Side-chain swaps in a minibinder against ribonuclease H

The target is ribonuclease H from Cupriavidus pinatubonensis.

Target sequence: MQEVIIYSDGACKGNPGRGGWGAVLVAGTNEKELFGGEANTTNNRMEMTAVIEALRALKRPCTVQVYTDSQYVQKGISEWLPGWKARGWKTADKKPVKNADLWQELDTLVQPHKITWHWVRGHNGHPGNERADALANRGVASLAS

Starting binder sequence: DILEKLNLKTPEEYDLVYYLLMKIYRELKRRFGEKSEAAKDMKYLVDKNIDMMAEFYEEVGER

This is the structural model for those sequences.
């Protein structure tokens, strides 16, 4: 399998507010930068979207190292998804799971790959995540008004 | 609701409660079976706690 490193980050001005997401994909000597903006969103949705769009860009099963500082993504993948999947994406009180649209998409996109998740605490120390942060801010800026 | 009365405020508190509920649930399931009333009741609390954790992180716990 091809090896890919993904650095991802999300940003949002307000919660909800103008959001942006960014990702850097590195495969050998090749790099790809992705970013986008979304009005009226949240930071958590942008953190998830960054990972989703990065994985969507992969055209075949890969061995993937993902770097994110999102505890929301970390906890969802490691702790919450199994229960939500088993209950048909409903809360314990039978209400729709928040952000279920993105969680379902993420769950689908992770299946073909061998993924190792790296939970980067906070800022600095990871040049790739600093690049992803800059891309996320470009995403926010792209919504200019 | 008893989980709401715990008034959890920090990621560390949520992690501790999650860990404890899961250990209790796994033991009840092992001892009495997944379909037992004890295991089902505990599973509901686990599911409720997960929902509360997700809500907490939606509001505050991103960094």
């Amino acid at each position: 399998m091809q090896e890919v490193i993904i650095y991802s980050d999300g940003a949002c001005k307000g919660n909800p507010g103008r959001g942006g997401w960014g990702a850097v994909l590195v495969a050998g000597t090749n790099e790809k930068e992705l970013f986008g903006g979304e009005a009226n969103t949240t930071n958590n949705r942008m953190e998830m979207t960054a990972v989703i769009e990065a994985l969507r860009a992969l055209k075949r099963p890969c061995t993937v190292q993902v770097y994110t500082d999102s505890q929301y993504v970390q906890k969802g993948i490691s702790e919450w998804l199994p229960g939500w999947k088993a209950r048909g994406w409903k809360t314990a009180d039978k209400k729709p799971v928040k952000n279920a649209d993105l969680w379902q998409e993420l769950d689908t996109l992770v299946q073909p790959h061998k993924i190792t998740w790296h939970w980067v605490r906070g800022h600095n120390g990871h040049p790739g995540n600093e690049r992803a942060d800059a891309l996320a801010n470009r995403g926010v800026a792209s919504l200019a008004s | 609701d008893i989980l709401e009365k715990l008034n959890l405020k920090t990621p560390e508190e949520y992690d501790l409660v999650y860990y404890l509920l899961m250990k209790i649930y796994r033991e009840l399931k092992r001892r009495f079976g997944e379909k037992s009333e004890a295991a089902k009741d505990m599973k509901y609390l686990v599911d409720k706690n997960i929902d509360m954790m997700a809500e907490f992180y939606e509001e505050v716990g991103e960094r």

All structures and binding changes here are computational predictions, not measurements.

Problem. The parent, meaning the best design so far, is initially the starting binder. Its D51 hydrogen-bonds to target W84 and the A92 backbone. Its E58 bonds to target N44, Y72, K98 and N99, and its R63 pairs with target D9, E47 and D69. Explain whether D51Q/E58T/R63S gains or loses predicted affinity.

Solution. It loses a great deal of predicted affinity, and no reliable bound structure emerges. Removing the charged ends from all these side chains probably dismantles their polar network, though no swap can be blamed alone.

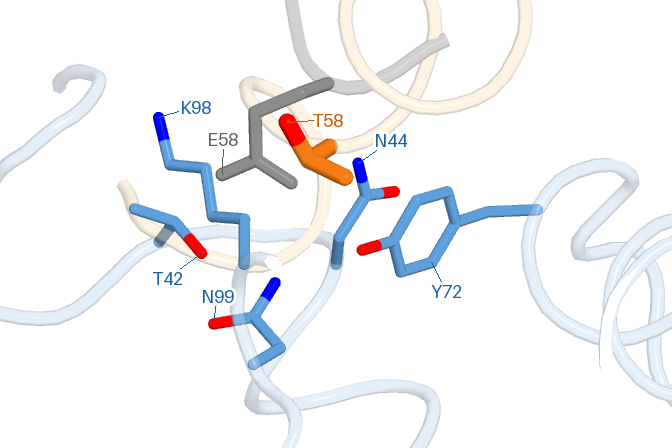
E58T on the parent's pose near target N44, Y72, K98 and N99, with the old side chain gray, the new one orange and target residues blue. Each close-up shows one of several predicted models, with close polar atoms joined by dashes; the text goes by what most predictions agree on, which may be fewer bonds.

Problem. Binder A54 rests against target W80 and W84, while binder R63 reaches the target's acidic cluster. Would you expect A54G/R63V to bind more tightly or more loosely than the parent?

Solution. More loosely, by prediction. G54 only grazes target Y72 and W80, V63 has no lasting partner, and the salt bridge to target K98 passes from binder E58 to E55. Glycine may leave a cavity and loosen the helix, and the lost arginine may also matter.

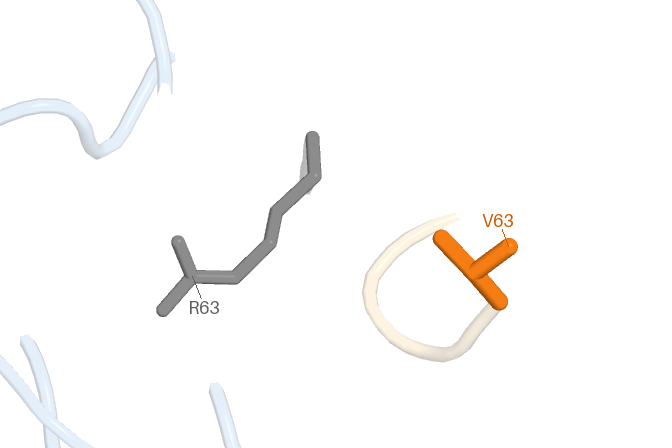
R63V, with the parent laid onto the new pose and no target residue near enough to draw.

Problem. Binder A54 sits against the target tryptophans, and E59, on the same helix, makes no regular contact. Determine whether A54M/E59P retains, exceeds or falls short of the parent's binding.

Solution. Predicted binding falls far short, and the variant cannot be placed with confidence. Methionine may be too large for the space alanine fills, while proline tends to break a helix. Either could be responsible.

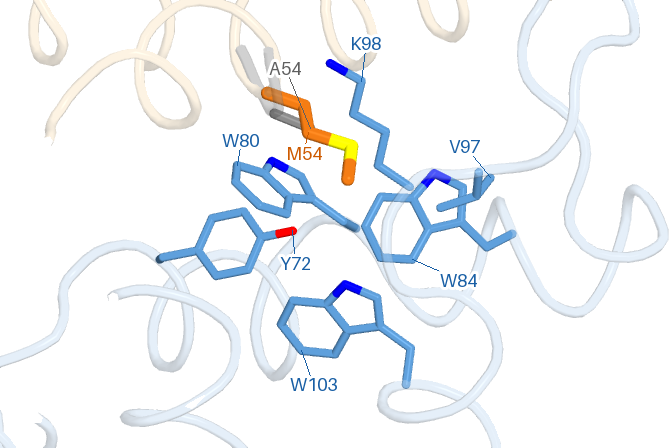
A54M among target Y72, W80, W84 and W103.

Problem. Binder D51 bonds to target W84 and A92, and binder E58 to target N44, Y72, K98 and N99. Statement: D51E/E58F would impair recognition of the target. True?

Solution. True, predicted recognition is severely impaired, leaving no dependable pose. Glutamate keeps the charge at 51 but may overshoot its partners, and a phenyl ring at 58 cannot replace a carboxylate's hydrogen bonds.

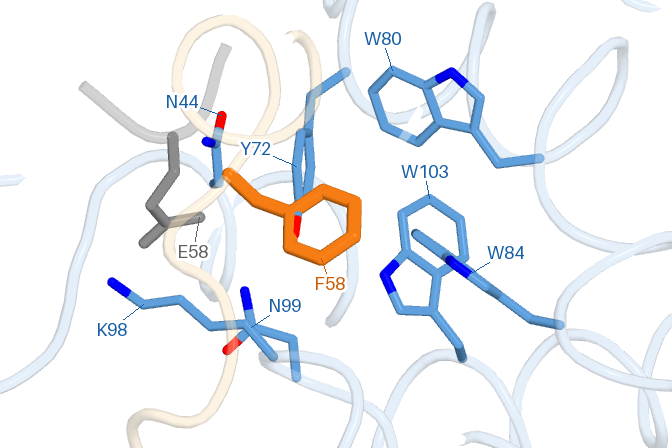
E58F on the parent's pose, near target N44, Y72, K98 and N99.

Problem. Binder I50 lies against target W80 and W84, whereas binder K23 has no settled target partner. Is binding preserved, improved or reduced following K23E/I50F?

Solution. Improved, in the prediction, and this variant becomes the parent. F50 lies against target E79 and W80, while E23 remains unengaged. Binder Y44 gains packing with target D93 and binder M53 with target K75, though binder Y18 leaves target E79. A broad ring plausibly covers the tryptophan better than isoleucine, but the charge reversal at 23 could contribute.

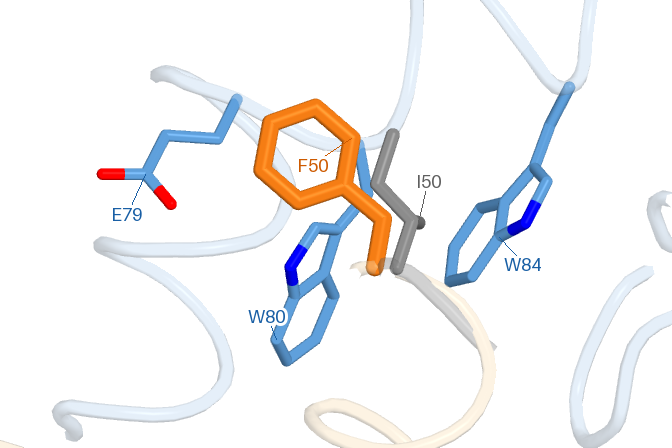
I50F beside target E79, W80 and W84.

Problem. Binder D51 now adds a salt bridge with target R87 to its hydrogen bonds. Binder E58 engages target Y72, K98 and N99, and binder R63 merely brushes target N43 and D69. Explain whether D51N/E58K/R63E gains or loses affinity compared with the parent.

Solution. It loses heavily in predicted affinity, with no trustworthy placement. Asparagine cannot form the salt bridge, and lysine would bring a positive charge beside target K98. Both suggest that this patch prefers acidic partners.

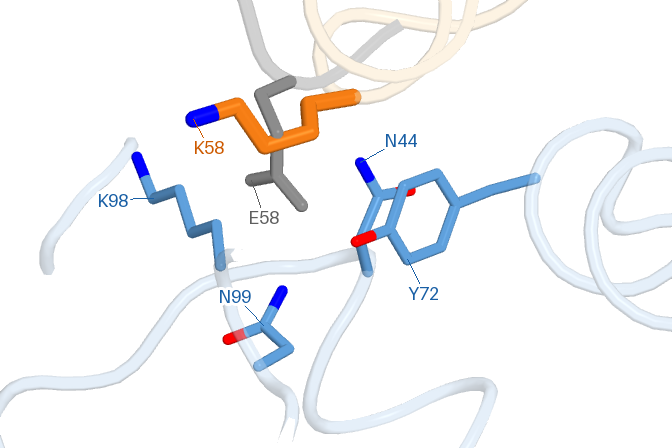
E58K on the parent's pose, with target N44, Y72, K98 and N99.

Problem. Binder Y57 nestles among target Q71, Y72, K75 and W80, with its backbone bonded to target N44. Binder D41 and E59 have no persistent target contacts. Can you tell whether D41F/Y57F/E59R binds more tightly or more loosely than the parent?

Solution. More tightly, as modelled, so all three swaps carry forward. F57 keeps the tyrosine's contacts except target K75, and binder E62 now meets target Q71. F41 and R59 stay out of the interface. The hydroxyl at 57 seems dispensable, although the gain cannot be assigned to its removal.

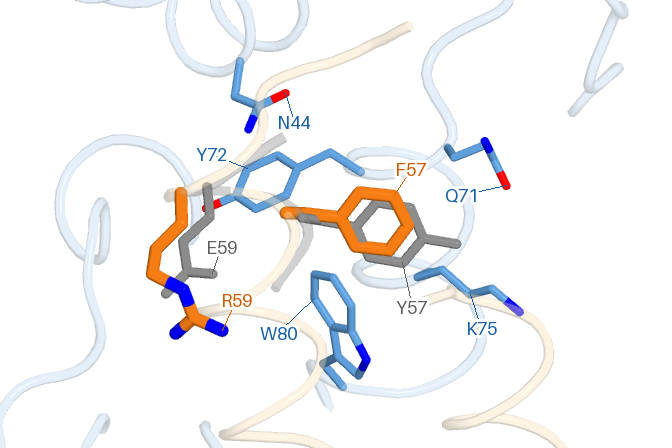
Y57F and E59R, with target N44, Q71, Y72, K75 and W80.

Problem. Binder F50 covers target E79 and W80, binder F57 meets target N44, Q71, Y72 and W80, and binder E62 lies along target S70 and Q71. Determine whether F50M/F57L/E62D retains, exceeds or falls short of the parent's binding.

Solution. It retains about the same predicted binding, and the parent stays. M50 and L57 keep the rings' partners, while D62 hydrogen-bonds to target S70 and the backbone of Q71 and Y72. Positions 50 and 57 apparently need hydrophobic bulk more than aromaticity, though the new bonds could mask a cost.

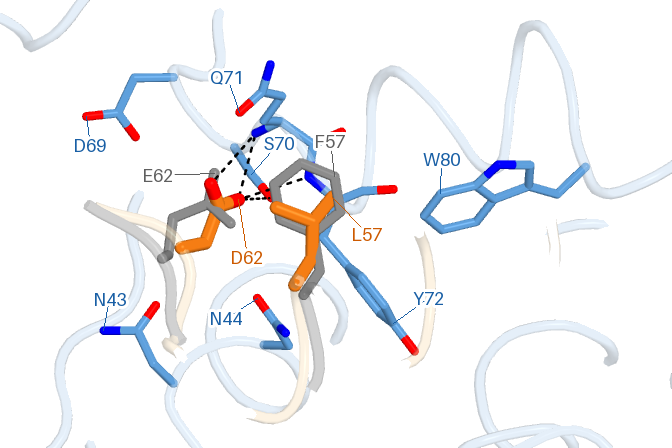
E62D and F57L near target N44, S70, Q71, Y72 and W80.

Problem. The parent still sets F50 against target E79 and W80, and E62 against target S70 and Q71. Statement: F50K/E62D would impair recognition. True?

Solution. True, recognition is predicted to suffer. K50 touches target W80 but forms no salt bridge with E79, and binder D62 has no stable contact. Because the previous variant tolerates E62D, lysine is the likelier cause, perhaps because a charged tip suits this spot less than a nonpolar one.

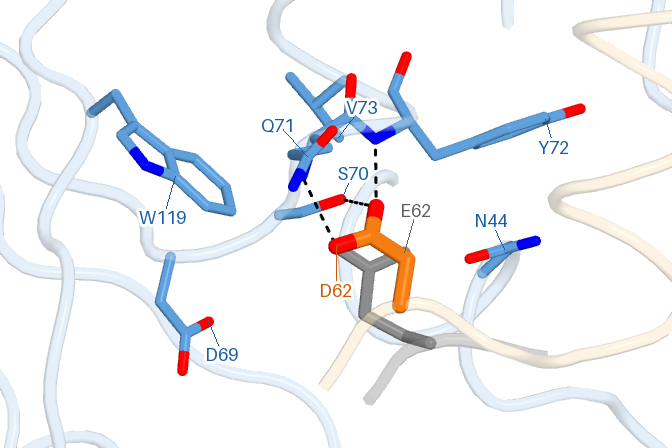
E62D near target D69, S70, Q71 and Y72.

Problem. Binder K48 forms a salt bridge with target D93, and binder F57 fits against target Q71, Y72 and W80. Is binding preserved, improved or reduced following K48V/F57T?

Solution. Predicted binding is greatly reduced, and the bound arrangement is uncertain. Valine cannot pair with the aspartate, and threonine probably fills too little of the ring's space. Both are also beta-branched, which may weaken the helix.

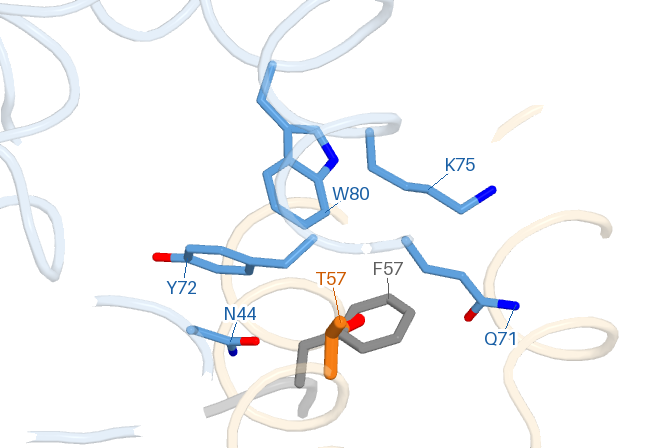
F57T among target N44, Q71, Y72, K75 and W80.

Problem. Binder F57 and E62 both touch target Q71, the former also reaching Y72 and W80, the latter S70. Explain whether F57W/E62L gains or loses affinity.

Solution. Computed affinity drops sharply, and no convincing complex results. Tryptophan may be too bulky for a site that accepts tyrosine, phenylalanine and leucine. L62 also cannot make the glutamate's hydrogen bond to the target Q71 backbone, so the cause is unresolved.

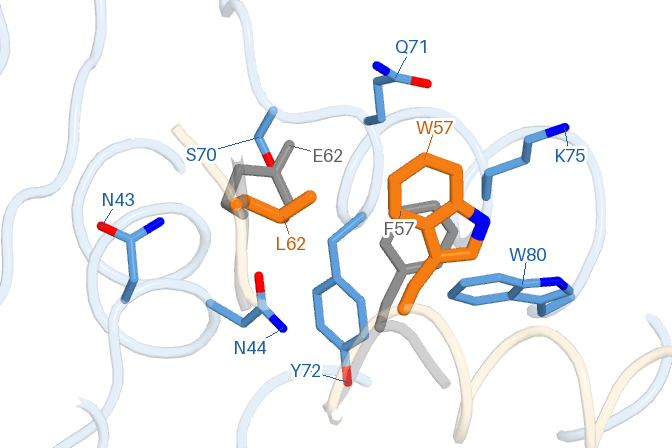
F57W and E62L, with target S70, Q71, Y72 and W80.

Problem. Binder G61 scarcely reaches target N15, while binder E62 contacts target S70 and Q71. Would you say G61Q/E62D binds more tightly or more loosely than the parent?

Solution. More tightly, by prediction, making this the new parent. Q61 settles against target T42 and N44 and hydrogen-bonds to both the backbone and side chain of that asparagine. D62 holds no regular contact. Glutamine probably supplies the gain, since its amide complements asparagine and it favors a helix more than glycine does, but it is not tested alone.

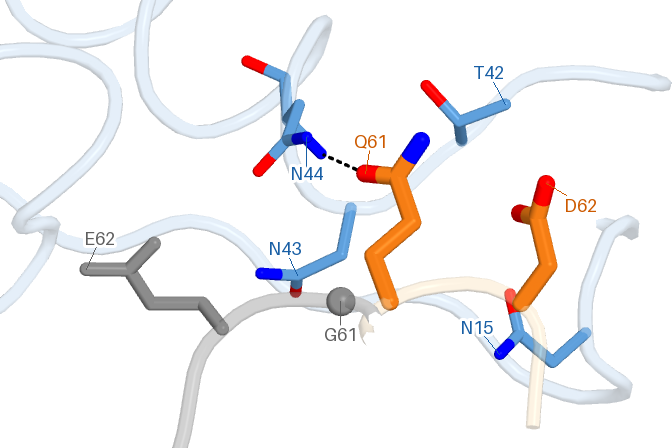
G61Q and E62D near target N15, T42, N43 and N44, with the parent laid onto the new pose.

Problem. Neither R26 nor V46 of the binder consistently touches the target. Determine whether R26E/V46I retains, exceeds or falls short of the parent's binding.

Solution. It retains the predicted binding and is not adopted. E26 and I46 likewise find no target partner, so the binder presumably absorbs both swaps without disturbing its binding face.

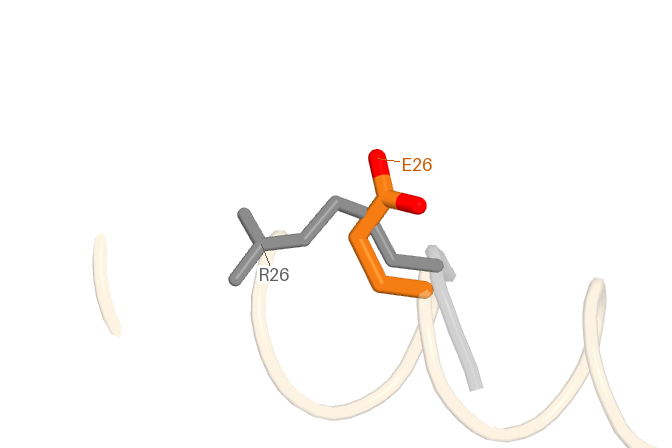
R26E, with no target residue close enough to show.

Problem. Binder D47 forms a salt bridge with target R87, and binder F56 has no lasting target contact. Statement: D47G/F56Y would impair recognition. True?

Solution. Not true; predicted recognition stays steady, and the parent is kept. G47 only skims target R87 and A92, and Y56 remains unengaged. The lost salt bridge seems to be worth little, possibly because binder D51 also pairs with that arginine.

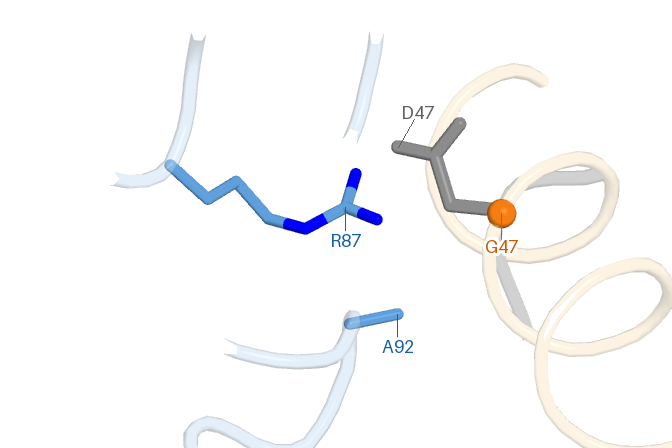
D47G beside target R87 and A92.

Problem. Binder D1 begins the chain, and Y19 and M22 lie in its second helix. None maintains contact with the target. Is binding preserved, improved or reduced following D1S/Y19R/M22K?

Solution. Reduced, and by a large predicted margin. The new residues do not engage the target either, so contacts do not explain the result. One possibility is that charges replacing Y19 and M22 upset the packing that supports the binding helix.

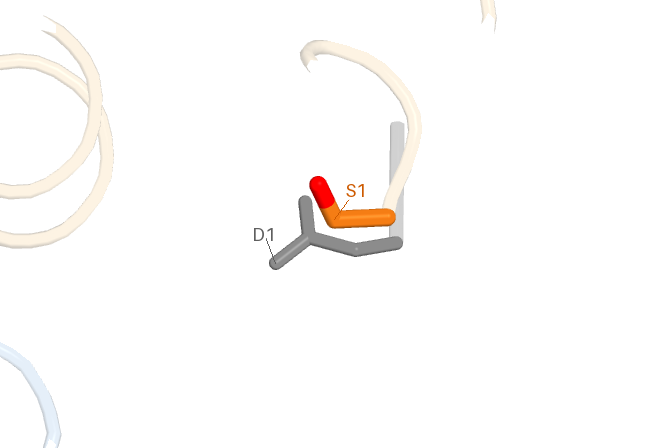
D1S, with no target residue within drawing range.

Problem. Binder F50 leans on target E79 and W80, and binder M53 on target K75 and W80. Explain whether F50Y/M53F gains or loses affinity.

Solution. It loses much of its predicted affinity, although both positions keep their partners. Binder E58 trades packing against target Y72 for a hydrogen bond to target N44, which hardly explains the loss. The added hydroxyl and the stiffer ring may crowd the surface around target W80.

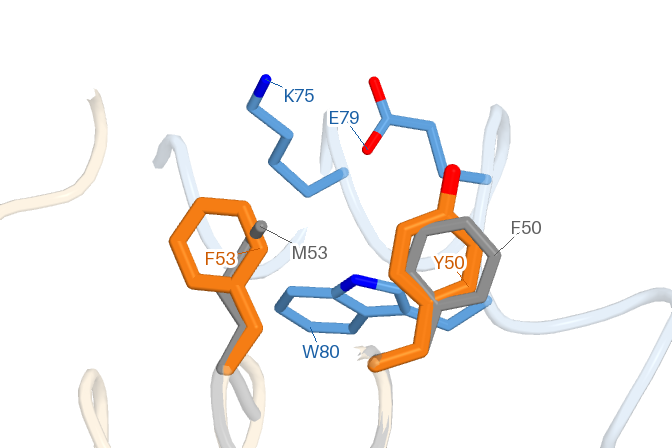
F50Y and M53F, with target K75, E79 and W80.

Problem. Binder D47 pairs with target R87, binder E58 hydrogen-bonds to target Y72 and N99, and binder R63 now lacks a regular partner. Would you expect D47M/E58Y/R63K to bind more tightly or more loosely than the parent?

Solution. Far more loosely, as computed. M47 touches target G83 and R87, and K63 grazes target N43. Y58 rests on target K98 and N99 without the former hydrogen bonds, and binder Q61 loses its hold on target N44. A new salt bridge from binder E55 to target K98 does not compensate. Since position 47 tolerates glycine, E58Y is the main suspect.

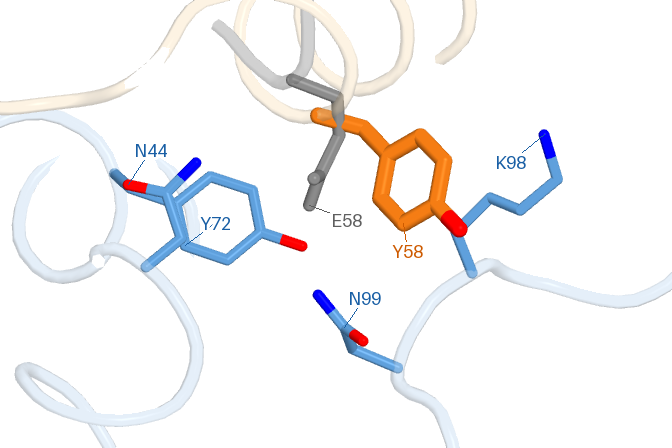
E58Y among target N44, Y72, K98 and N99.

Problem. Binder F50 covers target E79 and W80, while binder D51 engages target W84, R87, T91 and A92. Determine whether F50Q/D51E retains, exceeds or falls short of the parent's binding.

Solution. It falls far short in the prediction. Q50 hydrogen-bonds to target E79 and still touches W80. E51 keeps the aspartate's partners except target W84, which binder A54 also loses. Binder D47 and Q61 give up some packing as well. The longer acid may nudge the helix out of place, while glutamine offers less nonpolar surface.

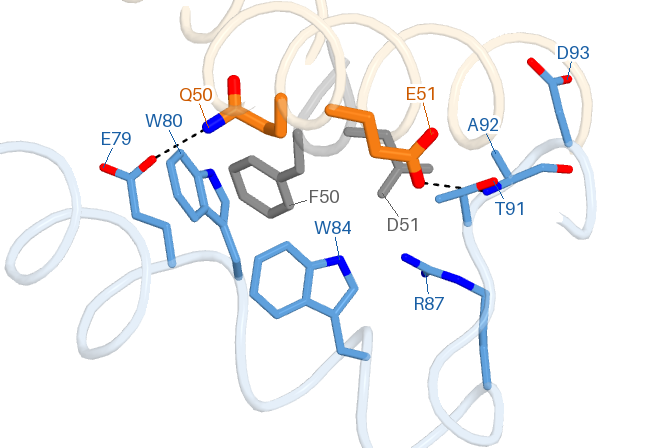
F50Q and D51E near target E79, W80, W84, R87 and A92.

Problem. Binder Y44 hydrogen-bonds to target D93, binder F57 sits against target Q71, Y72 and W80, and binder E58 bonds to target Y72 and N99. Statement: Y44F/F57S/E58V would impair recognition. True?

Solution. True, modelled recognition is badly impaired, with no credible bound position. The swaps remove hydrogen-bonding groups at 44 and 58 and nonpolar bulk at 57. Any of these losses could contribute.

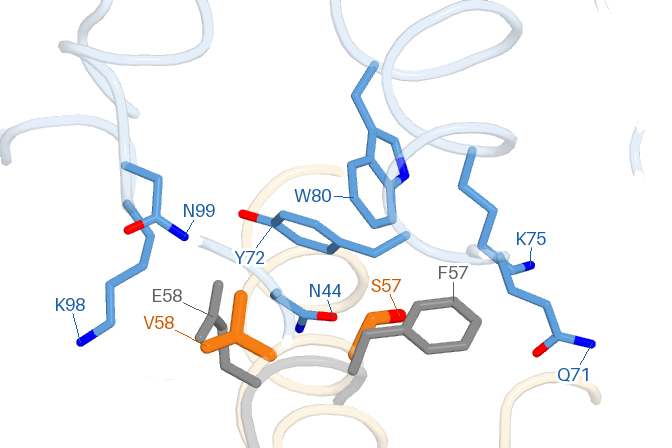
F57S and E58V, with target N44, Q71, Y72, W80, K98 and N99.

The best design overall carries K23E/D41F/I50F/Y57F/E59R/G61Q/E62D and is predicted to bind far better than the start.

Final binder sequence: DILEKLNLKTPEEYDLVYYLLMEIYRELKRRFGEKSEAAKFMKYLVDKNFDMMAEFFERVQDR

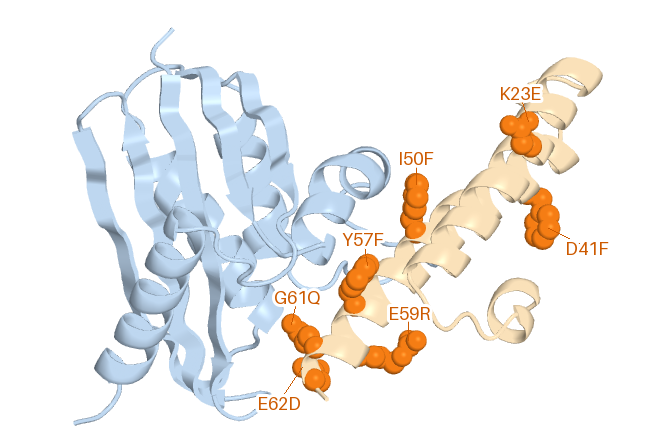
The final complex, with the target pale blue, the binder pale orange and side chains that differ from the start as orange spheres.

The predictions favor an interface carried by the binder's third helix, with a nonpolar center over target W80. They favor phenylalanine or methionine at binder position 50, methionine at 53, a small alanine at 54, and phenylalanine or leucine at 57.

Around that center they favor polar side chains of the right reach: binder D51 for target W84, R87 and the A92 backbone, binder E58 for target Y72, K98 and N99, and binder Q61 for target T42 and N44. At the edges, binder Y44 and K48 hold target D93, and binder D15 pairs with target K75. The salt bridge from binder D47 appears optional.

The predictions disfavor variants that replace D51 or E58, put polar groups at 50, change the size of 54, or put tryptophan or a small polar residue at 57. They also argue against proline in the binding helix and positive charges at binder 19 and 22. Because every variant combines swaps, these preferences for single positions remain inferences.